How can a small helical protein grip a surface where greasy side chains sit among charged ones? This site, on a Dabb family protein from Flavobacteriaceae, combines an acid-rich helical stretch, a loop tryptophan and valine-bearing strands. A binder has to cover the nonpolar groups while finding partners for any polar groups it takes out of water.

The target sequence: MKVDSNNFEPTFVHNVYFWLKNPNSEDDKKVFKTSLRKFLDASKYANTNFIGVAPNATRDVVDGSFTFSLLVSFTSVENQQKYQDEEAHLTFIEESAHLWDKVVVYDSTTI

The starting 68-residue minibinder: QSPFDIARLVRRFRYLVDAYYAVGMSSPEDLRELRRLLIMAYRRGSEEYLREFEELYNRLMRAARRII

All structures and outcomes here are computed, so each change in binding is a prediction rather than a measurement. The starting minibinder, which cannot be placed on the target with confidence, serves as the first working design.

Q: What does Y15R, in the binder's first helix, do?

A: It is predicted to be beneficial, and it is kept. The binder now has a defined pose, with Arg15 hydrogen bonding to the backbone of target Glu94 and resting against Glu94 and His98. A long, positive side chain plausibly suits this acidic helix better than tyrosine.

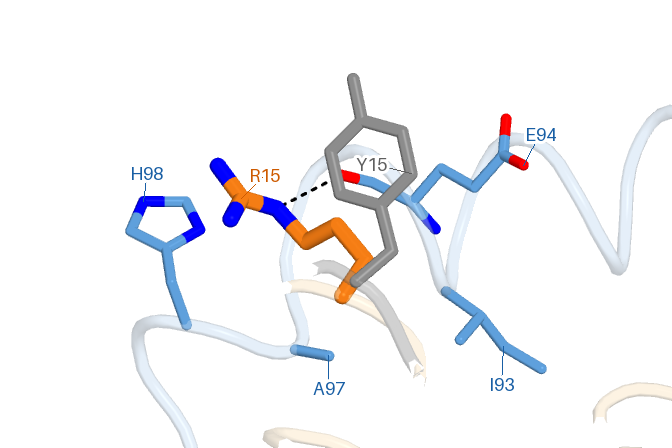
Y15R near target Glu94 and His98, with the old side chain gray, the new one orange and target residues blue. Throughout, dashed lines are the polar contacts of just the one model drawn; some don't hold up in repeat predictions, and the text doesn't count them.

Q: How does Y21H/V23I, farther along that helix, fare?

A: The pair is computed to be favorable and joins the working design. Ile23 packs against target Val103, which the smaller valine only grazed. His21, like the tyrosine, hardly meets target Asp101. This round alone cannot divide the credit.

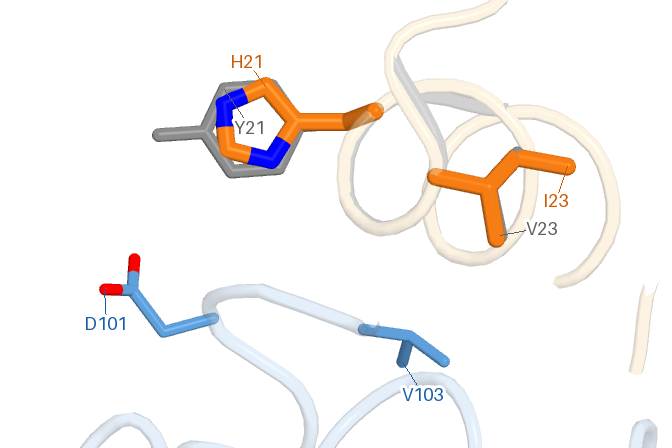
Y21H/V23I beside target Asp101 and Val103.

Q: What follows from I68V, at the binder's tail?

A: It is predicted to be very harmful and is dropped. Val68 retains the backbone hydrogen bond to target His14 and packing with Trp100, and adds Phe18. Elsewhere, binder Arg15 and Asp18 lose packing with target Glu94 and Ala97. Removing one carbon may shift how the whole binder sits.

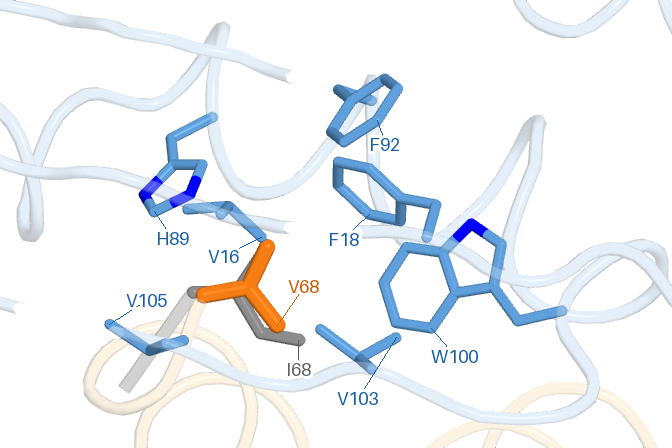
I68V among target Val16, Phe18 and Trp100.

Q: What if H21Y restores tyrosine while Ile23 stays?

A: The variant is inferior by the score, so His21 remains. This isolates a contribution from histidine, but the contacts do not explain it: either ring only brushes target Asp101.

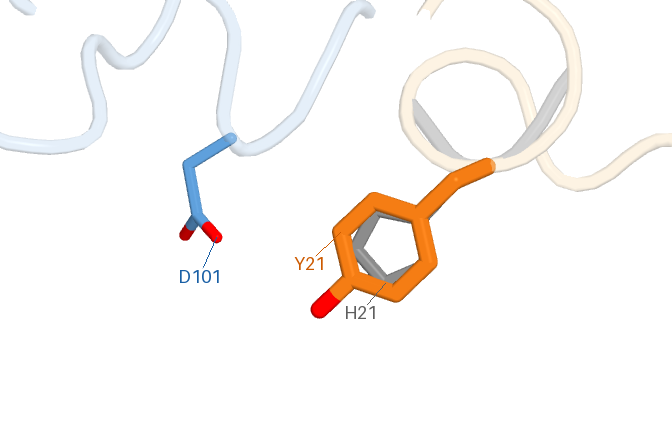
H21Y next to target Asp101.

Q: What is the effect of I23N, in the first helix?

A: It is computed to be strongly unfavorable, and Ile23 stays. Isoleucine lay against target Val103, whereas the variant has no reliable pose. A polar amide is probably a poor partner for that valine.

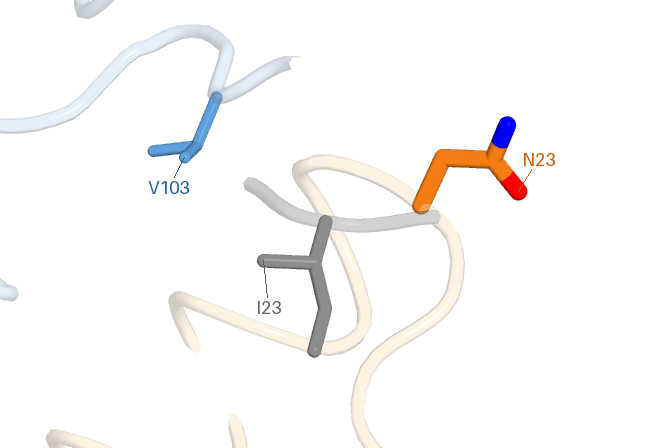
I23N near target Val103, with the variant laid onto the earlier design's pose.

Q: How does A19M/R66Q, spanning the first and third helices, compare?

A: It is predicted to be deleterious and is discarded. Met19 packs against target Ile93 and Trp100, which alanine scarcely reached, but Gln66 loses the hydrogen bond from the Arg66 backbone to target Gln84. Binder Arg15 and Asp18 also lose some packing. Either mutation could be responsible.

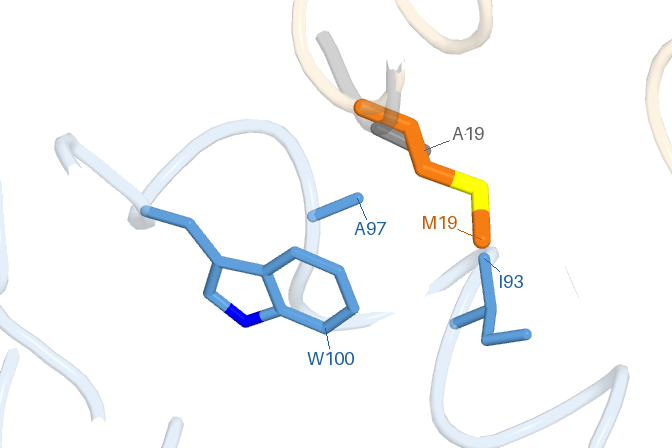
A19M facing target Ile93, Ala97 and Trp100.

Q: What comes of R15L/A22M, both in the first helix?

A: The pair is far inferior by the score, and neither is kept. No trustworthy pose remains. Leucine cannot make arginine's side-chain hydrogen bond to target Glu94. Methionine may crowd the spot where Ala22 nestles against target Trp100 and Lys102, its backbone bonded to that of Val103.

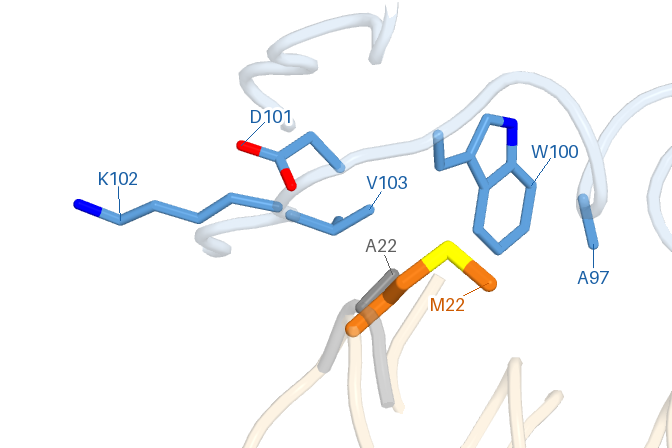
A22M beside target Trp100, Lys102 and Val103.

Q: What does R65A, in the third helix, do?

A: It is predicted to be highly beneficial and enters the working design. Arg65 hydrogen bonded to the backbone of target Gln84, Asp85 and Glu86 and pressed against Asp85, His89, Leu90 and Ile93; alanine only skims this surface. However, binder Arg62 now bonds to the Asp85 backbone and forms a salt bridge with target Glu87, while binder Met61 moves from Leu90 to Glu94. The bulky arginine may have kept its neighbors from a better fit.

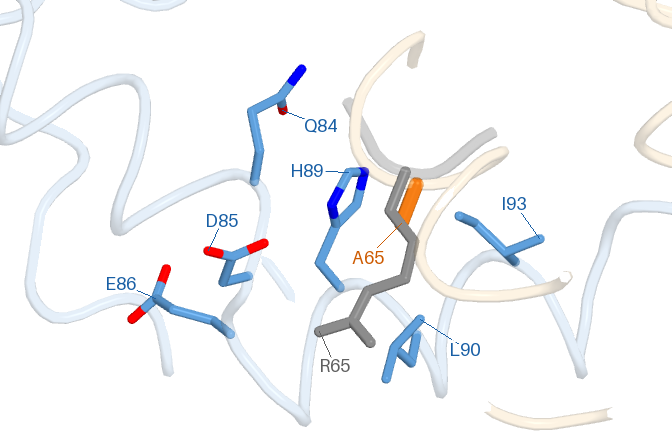
R65A against target Gln84, Asp85, His89, Leu90 and Ile93.

Q: How does A19V/S26D, in the first helix and the following loop, turn out?

A: This round is superior by the score, and both mutations carry forward. Val19, like alanine, lightly touches target Ile93, Ala97 and Trp100, and position 26 has no lasting contact either way. Binder His21 gains a hydrogen bond to the target's Asp101 backbone and Met61 regains Leu90, though other contacts lapse, including that of Ile23 with target Val103. Neither mutation can be singled out.

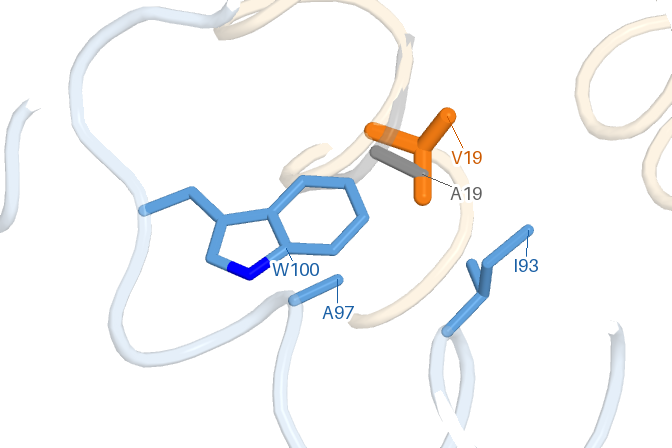
A19V near target Ile93, Ala97 and Trp100.

Q: What happens with R62N, in the third helix?

A: It is computed to be unfavorable, so Arg62 stays. The salt bridge to target Glu87 and the bond to the Asp85 backbone give way to a glancing contact with Leu90. Asparagine seems to lack the necessary reach and charge.

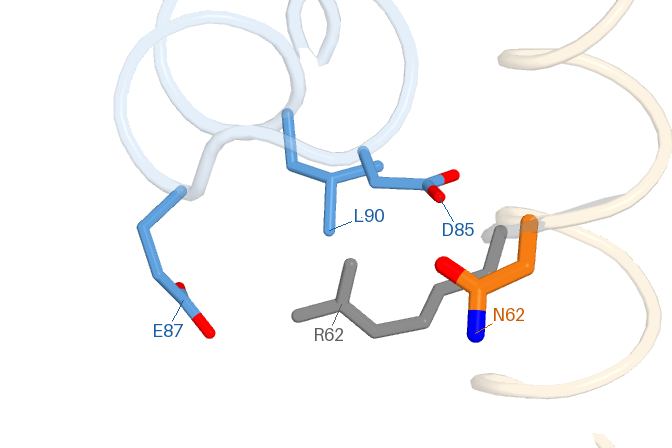
R62N with target Asp85, Glu87 and Leu90.

Q: What if A65R returns arginine to the current working design?

A: The mutation is predicted to be strongly deleterious and is rejected. Arg65 recovers its hydrogen bonds and packing along the target helix, but binder Arg62 loses Asp85 and Glu87, and binder His21 loses its bond to Asp101. The two arginines appear to compete, and the richer contacts at position 65 do not cover the cost.

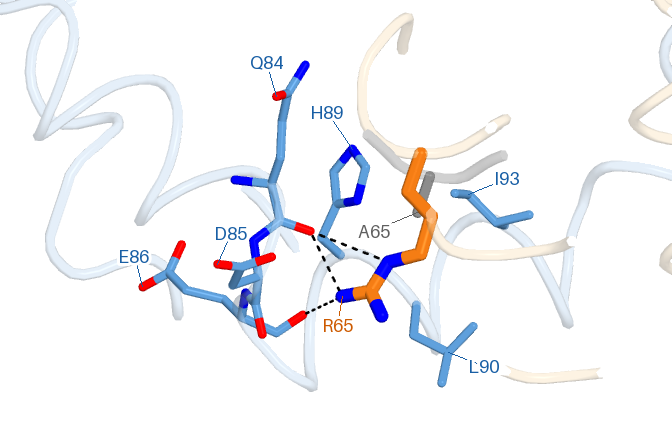
A65R alongside target Gln84, Asp85, Glu86 and His89.

Q: How does A65P/I68Q, in the third helix and tail, fare?

A: By the score it is far inferior, and it is set aside. Pro65 packs against target His89, which alanine only grazed, and Gln68 preserves the contacts with target His14 and Trp100, so local contacts explain little. Proline may strain the helix, or glutamine may be too polar beside tryptophan.

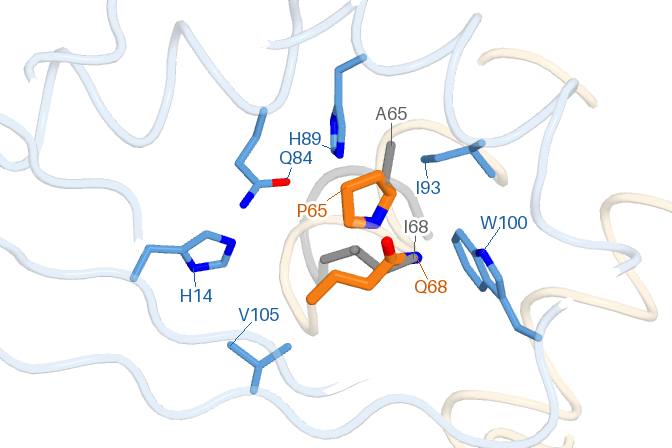
A65P/I68Q near target His14, His89 and Trp100.

Q: What does A22F do in the first helix?

A: It is predicted to be very harmful, so alanine remains. Phe22 spreads over target Trp100 through Val103, but the backbone-to-backbone hydrogen bond with Val103 disappears, as does the salt bridge from binder Asp18 to target Lys21. The ring probably props the two chains apart.

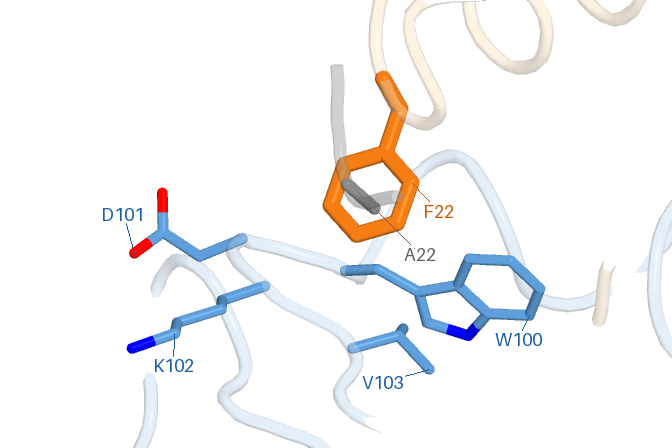
A22F against target Trp100, Asp101, Lys102 and Val103.

Q: What results from R15E, in the same helix?

A: It is computed to be highly unfavorable and is not kept. Arg15 bonded to the backbone of target Glu94 and lay along Glu94, Ala97 and His98; glutamate hardly reaches the first two. It cannot donate that hydrogen bond, and Glu94 likely repels it.

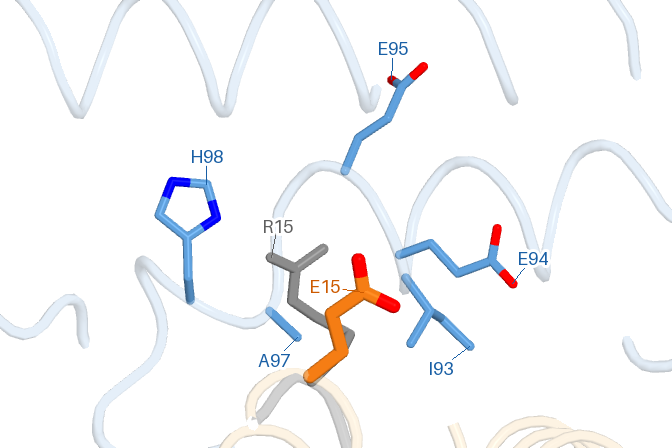
R15E facing target Glu94, Ala97 and His98.

Q: And what of R15N/A22D, changing both positions together?

A: The pair is predicted to be severely deleterious, leaving the working design unchanged. Asn15 loses the hydrogen bond to target Glu94. Asp22 keeps target Trp100 and the Val103 backbone bond but loses Lys102, while binder Asp18 loses its salt bridge and packing. Short reach at position 15, a confined charge at position 22, or both could be the cause.

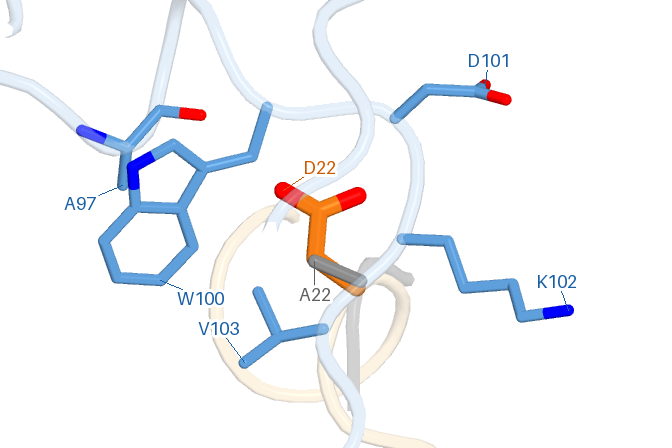
A22D beside target Trp100, Asp101, Lys102 and Val103.

Q: How does V19M/Y57W, in the first and third helices, compare?

A: It is computed to be very unfavorable and is dropped. Met19 packs against target Ile93 and Trp100 more fully than valine, while Trp57 replaces tyrosine's hydrogen bond to target Glu94 with packing alone. Binder His21 also loses its bond to Asp101. Added bulk may not repay lost hydrogen bonds, though the two mutations cannot be separated.

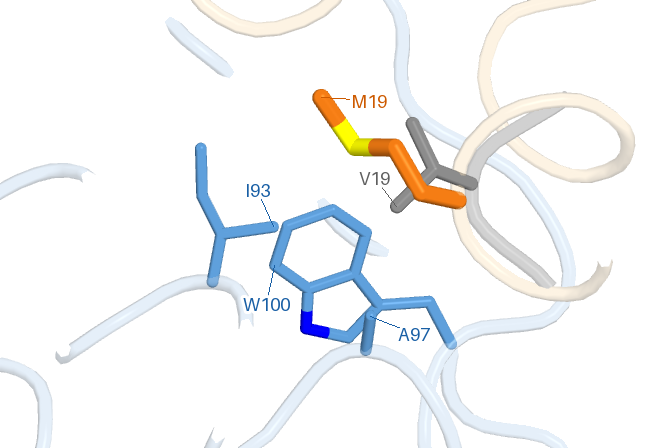
V19M facing target Ile93, Ala97 and Trp100.

The best design carries Y15R/A19V/Y21H/V23I/S26D/R65A. It is far superior to the start by the score, and its interface is predicted with confidence.

Its sequence: QSPFDIARLVRRFRRLVDVYHAIGMDSPEDLRELRRLLIMAYRRGSEEYLREFEELYNRLMRAAARII

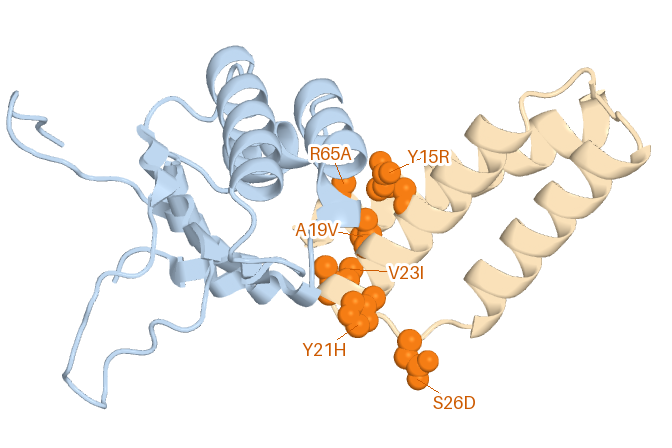
The final complex, with the target pale blue, the binder pale orange and side chains that differ from the start as orange spheres.

The predictions favor a binder that meets the target's acidic helical stretch with long, positive side chains: Arg15 for Glu94, and Arg62 for Asp85 and Glu87. They favor alanine at position 22, where the two backbones meet, and at position 65, where it seems to let Arg62 engage. Histidine is preferred to tyrosine at position 21, isoleucine to asparagine at position 23, and isoleucine to valine at position 68. Binder Asp18, Tyr57, Met61 and Arg66 complete the modelled interface with target Lys21, Glu94, Leu90 and Asp85, respectively, though none is tested alone.

The clearest things to avoid are a large ring at position 22, arginine at position 65 and negative charge at position 15. Methionine at position 19 and proline at position 65 are suspect, but appear only in paired mutations. On this target, predicted binding can worsen when one side chain gains contacts while its neighbors lose their hydrogen bonds and salt bridges.